# Tuning a minibinder against a sigma-70 region 2 protein

The target was an RNA polymerase sigma-70 region 2 domain-containing protein from Lachnospiraceae.

Target sequence: MESFEAVYEKYYKKLYFFLYKLSGDFTLSEEITQETLYKAFLHMKQYEGRSSIFTWLCGIAKNNWLAECNRQKRFEDLDSSFEPTSGYNMEQEVIEKQTLAHMRREIRQLPEPYMTVCILKIYAELSYADIALEFQKSESWARVTFFRGKTMLMERMNNN

Starting minibinder: SERRRRIRFLRLFLRANRKLLSRLRRKFNRVMKRLARKAKARIKKAGGKRSMKIIIKFRRRFRRVMIIFKFRIRRIKKLIREIKALLRKLQ

The two are predicted to dock like this:
Amino acid sequence: MESFEAVYEKYYKKLYFFLYKLSGDFTLSEEITQETLYKAFLHMKQYEGRSSIFTWLCGIAKNNWLAECNRQKRFEDLDSSFEPTSGYNMEQEVIEKQTLAHMRREIRQLPEPYMTVCILKIYAELSYADIALEFQKSESWARVTFFRGKTMLMERMNNN
Amino acid sequence: SERRRRIRFLRLFLRANRKLLSRLRRKFNRVMKRLARKAKARIKKAGGKRSMKIIIKFRRRFRRVMIIFKFRIRRIKKLIREIKALLRKLQ
Repeated sequence: MESFEAVYEKYYKKLYFFLYKLSGDFTLSEEITQETLYKAFLHMKQYEGRSSIFTWLCGIAKNNWLAECNRQKRFEDLDSSFEPTSGYNMEQEVIEKQTLAHMRREIRQLPEPYMTVCILKIYAELSYADIALEFQKSESWARVTFFRGKTMLMERMNNN
Repeated sequence: SERRRRIRFLRLFLRANRKLLSRLRRKFNRVMKRLARKAKARIKKAGGKRSMKIIIKFRRRFRRVMIIFKFRIRRIKKLIREIKALLRKLQ
């Protein structure tokens, strides 16, 4: 097994880019990358070796990102008279097209396993083999699941 | 030597997270200043009767931004403290 220092050096940039595609926020992506790598450092012995180390890191990162999304939603709910979180997105408004922001919102609405498979395939660019190993399923299953999830996503993008 | 490698990594990790904390604080300041300028402009444009409604609206927005950034800052500070504690145990 590689040392954690080697894992950090090898995967930091890929993990950051995955999270940036997923969140659209430079600073938040960096925060979640650091949190993910710290958790991985603490729990490296729990890595079972079924999927690649990068696939495992993406799983942790996705969960950390979803937790942050849920946390921010809770603050919105507590102050329902507040305007949307446009202030949060000030750094993002210059960089990204509205279509990408729309897709990020809609992908979170997909039911599992379609949401996770789509996130891993689209934003982490994992192979069907890696996704299949992570889910303990066949490559065939991963291909079909992604196709169905992608179809659901495109329908949502057209209707919302 | 594995111990020494872990210490070297944790020091780099600590440095990275201290830089991230500094960057997040600067972002918070920029967001708050931008929000203040926006509020001032809207209050000036409104004039008279409507300015109170706008003031209340922006006060709520300021509070929300503060709460969210305070949480993010606290989270990084906690991570930094945990890294320091690990370094003390290994040293």

All structures and binding effects described here were predicted by computer, not measured in experiments.

## Around the target's Glu31 and Glu5

The first mutant was R30N+F62I+R72N. The binder's Arg30 and Phe62 had no lasting contact with the target, while Arg72, on helix 2, lay against target Leu28 and formed a salt bridge with Glu31. The mutant was predicted to associate far less readily than the starting design. Asn72 still touched Glu31, but a short, neutral amide cannot form a salt bridge. That loss was the likeliest cause, though the mutations were not separated.

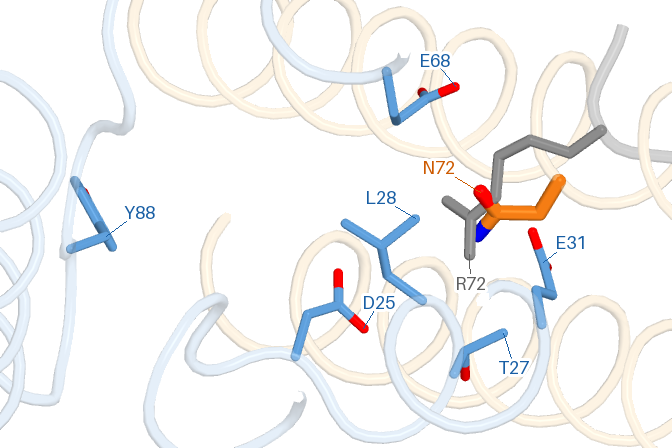
R72N, with the old side chain in gray, the new one in orange, and target residues including Leu28 and Glu31 in blue. Each close-up shows one of several predicted models, with close polar atoms joined by dashes; the text counts only contacts that most of the models share.

In L10M+L20N+R75G, helix 1 gave up Leu10, beside target Phe41, and Leu20, against Glu30 and Glu31. Helix 2 gave up Arg75, which paired with target Glu31 and Glu68. The combination greatly weakened predicted binding. Met10 touched target Tyr38 and Phe41, but Asn20 only grazed the surface, Gly75 held nothing, and the binder shifted. Lost packing, lost salt bridges and glycine's tendency to loosen helices could all have contributed.

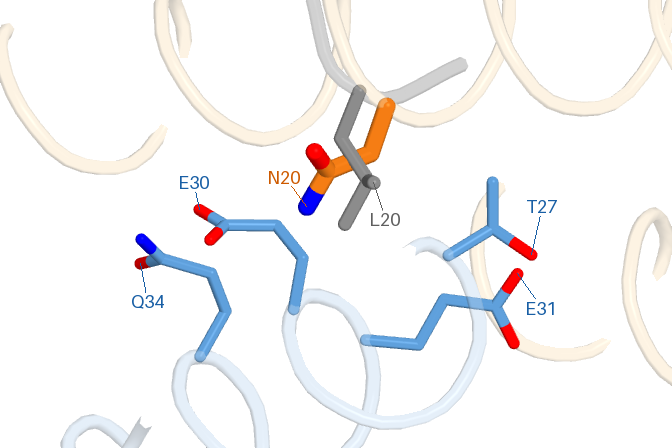
L20N beside target Thr27, Glu30, Glu31 and Gln34.

R5N replaced a helix 1 arginine that brushed target Ser3 and Glu5. In modelled binding, this mutant was much like the starting design, which was retained. Asn5 skimmed Ser3 alone, suggesting there had been little to lose.

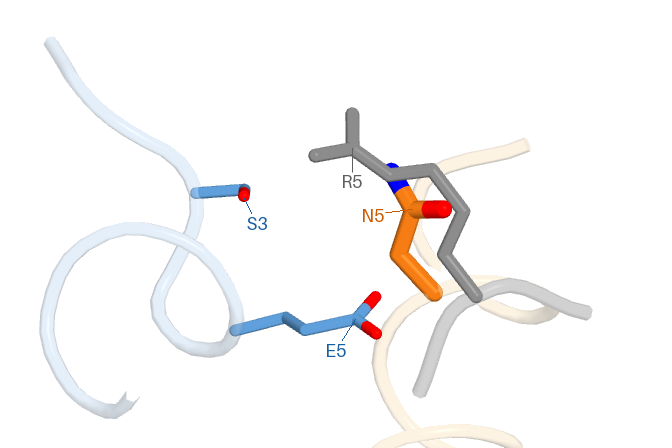
R5N near target Ser3 and Glu5.

L24K put a charge on helix 1 where leucine had rested on target Thr27. The mutant was expected to associate less readily than the starting design. Lys24 gained a hydrogen bond to Thr27 and a salt bridge to target Glu31, but the binder's Lys27 lost its hold on target Asp25 and Thr27. The new polar contacts apparently did not repay the disruption one turn along the helix.

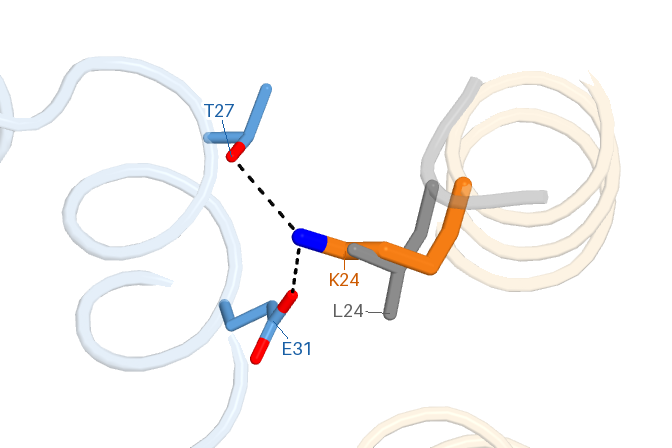
L24K with target Thr27 and Glu31.

## Along the binder's second helix

R30K+F71Y+E82R changed the binder's unengaged Arg30, its Phe71 against target Arg71, and its Glu82, hydrogen-bonded to target Tyr38. Together they had little effect on computed binding and were not kept. Tyr71 added a hydrogen bond to Arg71, while Arg82 stayed against Tyr38 without one. The gain and loss may have cancelled, or both may have been minor.

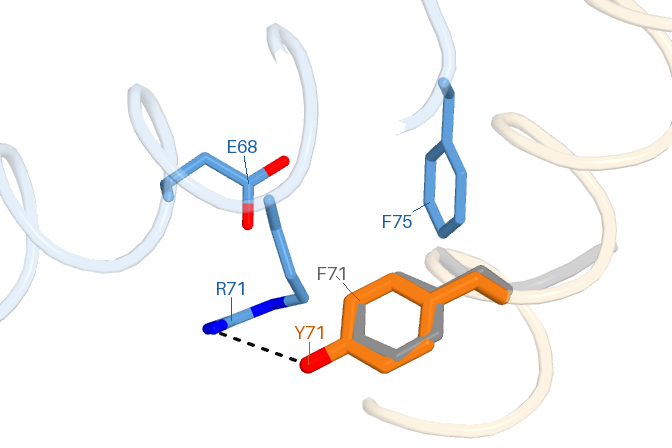
F71Y among target Glu68, Arg71 and Phe75.

K57S+R72E+E82R repeated the swap beside target Tyr38, replaced the binder's noncontacting Lys57, and reversed the charge of Arg72, the partner of target Glu31. This mutant was predicted to be a much weaker binder than the starting design. Glu72 now set a negative charge beside Glu31 and no longer touched target Leu28. Since E82R had been tolerated in the previous combination, turning attraction into repulsion at position 72 was the most plausible explanation.

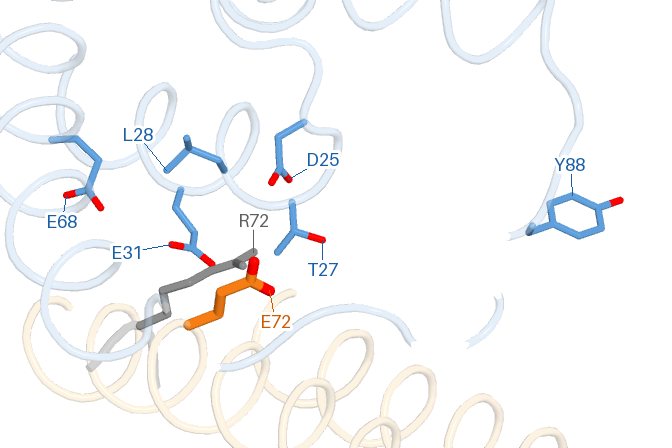
R72E with nearby target residues, including Asp25, Leu28, Glu31 and Glu68.

Next came A16R+R63K+R64F. The binder's Ala16 had lightly touched target Tyr8 and Gln34, Arg63 had grazed target Phe82, and Arg64 had leaned on target Glu76. The modelled mutant associated about as readily as the starting design and was set aside. Arg16 hydrogen-bonded to Tyr8, Phe64 settled against target Arg74 and Phe75, and Lys63 made no lasting contact. Meanwhile, binder Ile83 left target Tyr38, so gains may have been offset elsewhere.

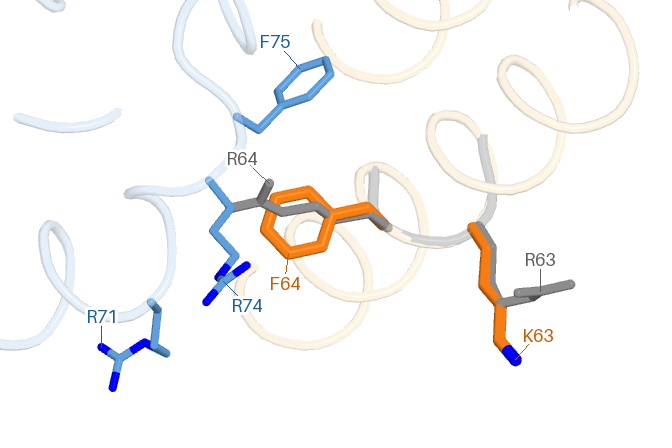
R64F and R63K near target Arg71, Arg74 and Phe75, with the old binder overlaid on the new pose.

I68V trimmed a binder isoleucine that sat against target Phe75. It left predicted binding essentially unchanged and was not adopted. Val68 still reached the ring, and binder Arg75 picked up a salt bridge to target Glu35. A smaller branched hydrophobic residue seemed sufficient here.

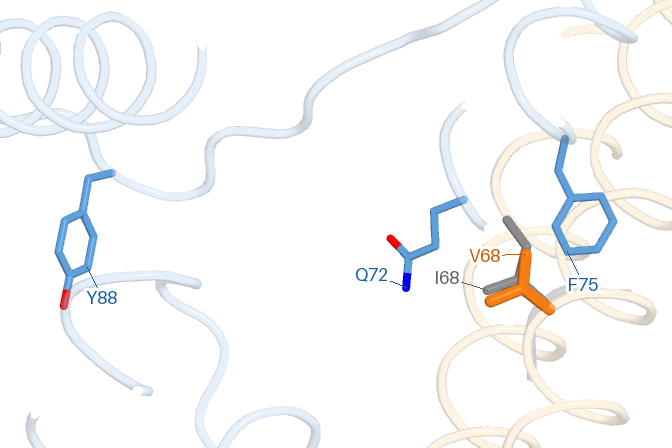
I68V beside target Gln72, Phe75 and Tyr88.

## Helix 1, from the aromatic patch to Thr27

R6H replaced a binder arginine lying against target Phe41. The mutant was comparable to the starting design in computed binding, so Arg6 stayed. His6 made no persistent contact, and binder Arg8 lost its salt bridge to target Glu5, which suggested that neither interaction contributed much.

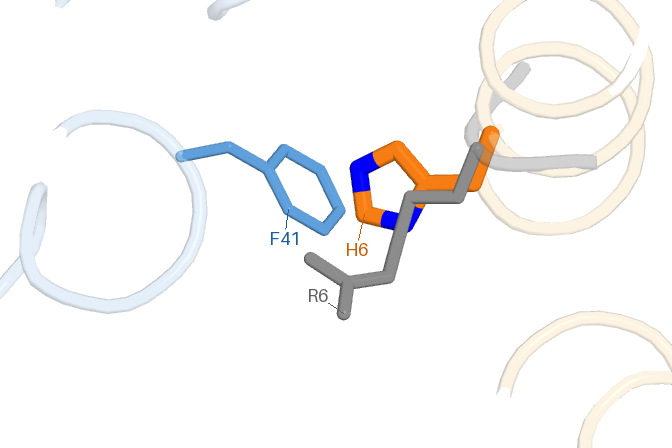
R6H next to target Phe41.

L10F placed an aromatic ring where the binder's leucine had touched target Phe41. This mutant was predicted to associate more readily than the starting design and became the best design so far. Phe10 reached target Phe4 as well as Phe41, while binder Arg6 and Phe9 withdrew from Phe41. The broader side chain probably covered this aromatic patch more effectively.

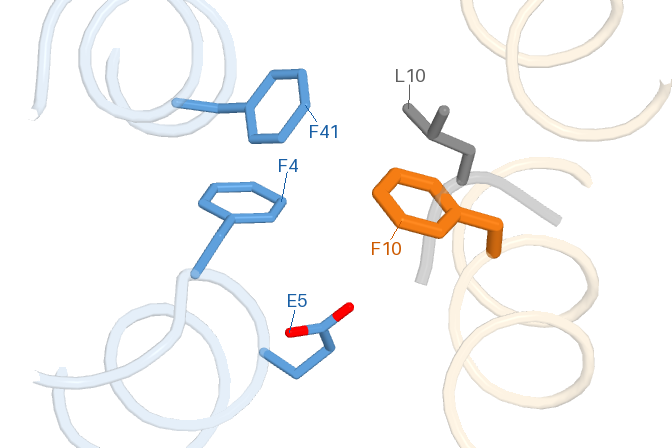
L10F with target Phe4, Glu5 and Phe41.

With Phe10 carried forward, L24V shortened a leucine that now touched target Thr27 and Glu31. It had no appreciable effect on modelled binding and was dropped. Val24 kept the Glu31 contact, and binder Arg72 gained a hydrogen bond to Thr27. Taken with L24K, this suggested that the position tolerated a smaller nonpolar residue better than a long, charged one.

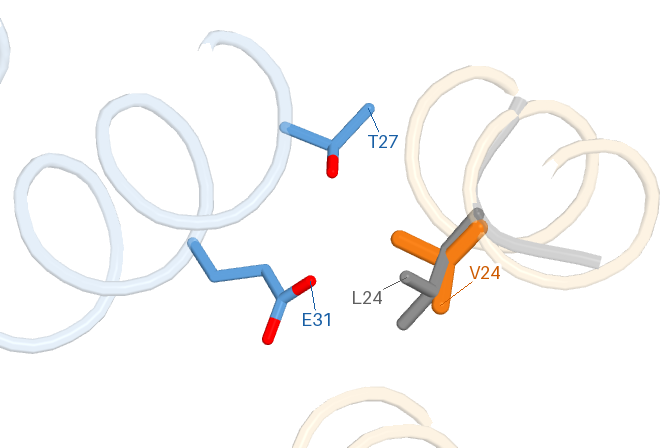
L24V near target Thr27 and Glu31, with the old binder overlaid on the new pose.

L20F+V65I+E82Y altered the binder's Leu20, against target Glu30 and Glu31; its Val65, against target Leu78; and its Glu82, bonded to target Tyr38. The predicted result was a far weaker binder than the best design so far. Phe20 spread onto target Thr27, binder Leu24 lost its contacts, Ile65 disengaged, and Tyr82 touched Tyr38 without a hydrogen bond. The ring at position 20 may have crowded out Leu24, though the other mutations could share the blame.

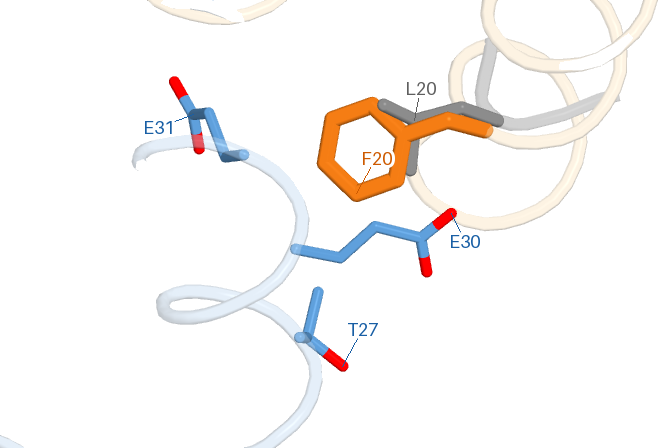
L20F by target Thr27, Glu30 and Glu31, with the old binder overlaid on the new pose.

F9Y added a hydroxyl to a binder ring nestled against target Phe4, Glu5 and Tyr8. The mutant was computed to associate less readily than the best design so far. Tyr9 hydrogen-bonded to target Glu9 and still touched Glu5, but left Phe4 and Tyr8. A hydrogen bond, for which water also competes, was probably a poor trade for aromatic packing.

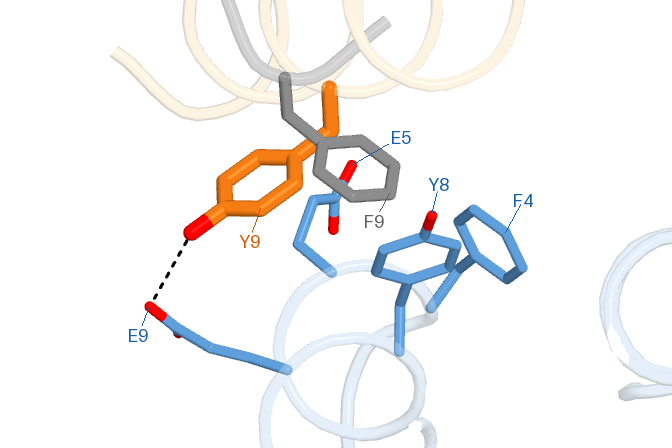
F9Y among target Phe4, Glu5, Tyr8 and Glu9.

R6M+F13W+I67L changed the binder's Arg6, by now paired with target Glu5; its Phe13, against target Tyr8, Gln34 and Tyr38; and its Ile67, on helix 2 against target Phe75. The combination improved predicted binding, and all three mutations were carried forward.

The binder shifted, and Trp13 spanned target Phe4, Tyr8, Tyr38 and Phe41 while hydrogen-bonding to Gln34. Met6 had no stable contact, and Leu67 stayed on Phe75. Binder Arg5 and Arg64 gained salt bridges to target Glu5 and Asp79, respectively. Tryptophan, with its wide ring and hydrogen-bonding NH, looked well suited to the site, but no mutant isolated its contribution.

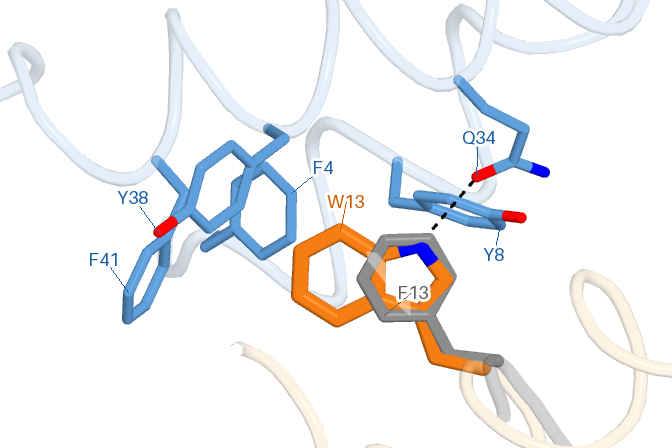
F13W with target Phe4, Tyr8, Gln34, Tyr38 and Phe41.

## The flanks of the interface

F71Y, this time alone, modified the binder ring resting on target Arg71. The mutant was about equal to the best design so far in expected binding and was not kept. Tyr71 again added a hydrogen bond to Arg71, perhaps one worth little more than the bonds to water it replaced.

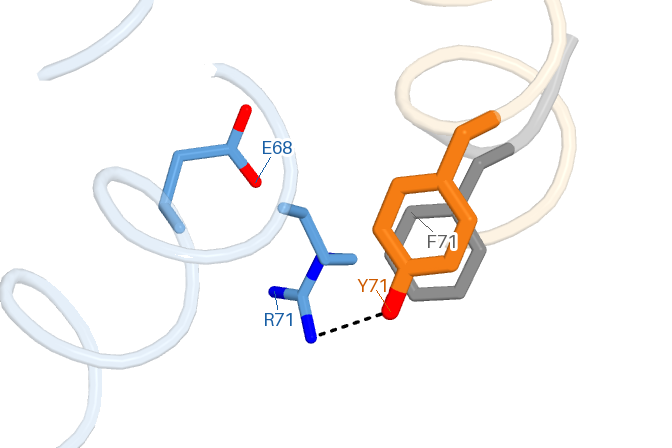
F71Y beside target Glu68 and Arg71.

F10L restored the original leucine at a binder position that now touched only target Phe41. The mutant was predicted to associate about as readily as the best design so far, and Phe10 stayed. Leu10 made no lasting contact, and the salt bridges from binder Arg5 and Arg64 disappeared. With Trp13 covering target Phe4 and Phe41, the ring at position 10 had possibly become redundant.

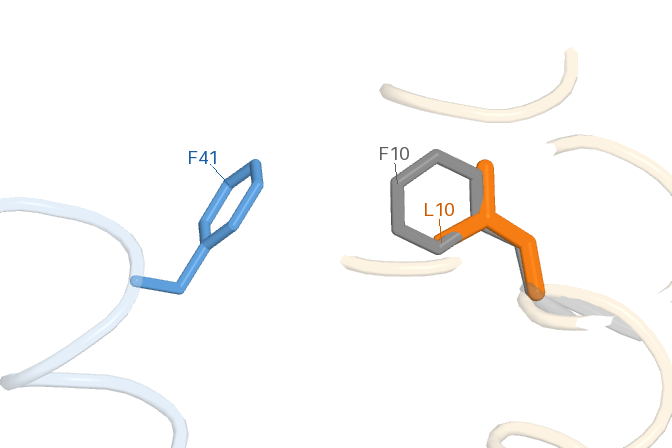
F10L next to target Phe41.

R5S+A16G+K38E changed three helix 1 residues: Arg5, paired with target Glu5; Ala16, just brushing target Tyr8; and the unengaged Lys38. The set made little difference to computed binding and was not adopted. Ser5 only skimmed Glu5, and neither Gly16 nor Glu38 held the target. The salt bridge to Glu5 again appeared dispensable.

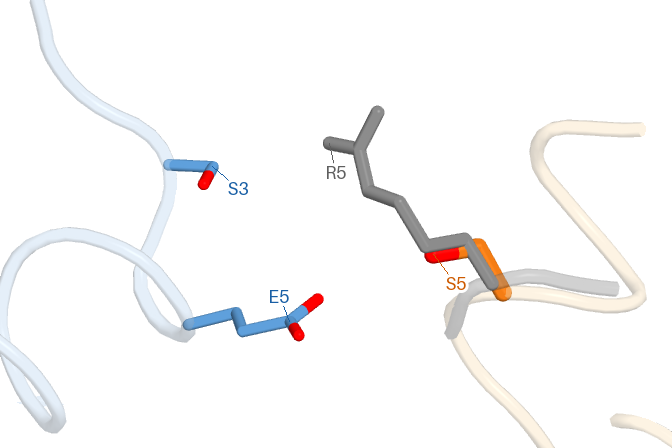
R5S near target Ser3 and Glu5.

R61L replaced a helix 2 arginine in glancing contact with target Asp79 and Glu83. This mutant was modelled as no clearly stronger or weaker a binder than the best design so far, so Arg61 remained. Leu61 settled against target Phe82, and the contacts did not explain why that brought no gain.

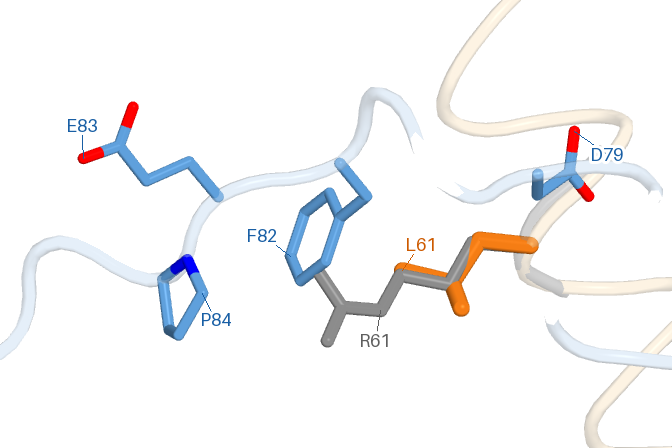
R61L with target Asp79, Phe82, Glu83 and Pro84.

## The whole interface

The best design overall carried R6M+L10F+F13W+I67L. It was predicted to bind far better than the starting design, with a confidently modelled interface.

Final sequence: SERRRMIRFFRLWLRANRKLLSRLRRKFNRVMKRLARKAKARIKKAGGKRSMKIIIKFRRRFRRVMLIFKFRIRRIKKLIREIKALLRKLQ

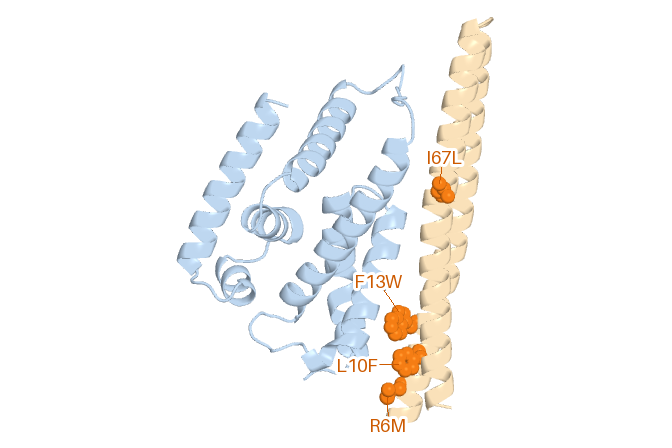
The final complex, with the target in pale blue, the binder in pale orange and the side chains changed from the start as orange spheres.

The predictions favored large aromatic side chains on helix 1, facing target Phe4, Tyr8, Tyr38 and Phe41. That meant phenylalanine rather than tyrosine at binder position 9 and, probably, tryptophan at 13. Phenylalanine at 10 helped before Trp13 arrived but seemed optional afterward.

Near the target's acidic Glu30, Glu31 and Glu68, they favored keeping the binder's Arg72 and Arg75 for salt bridges and Leu20 for packing, although that evidence came from combined mutations. Modest aliphatic residues suited binder position 24, near target Thr27 and Glu31, and positions 67 and 68, against target Phe75. Binder positions 5, 6, 16 and 61 were permissive.

The changes to avoid, by these predictions, were removing or reversing the positive charges facing target Glu31, putting lysine at 24, making position 20 polar or bulky, and giving up established packing for a new hydrogen bond.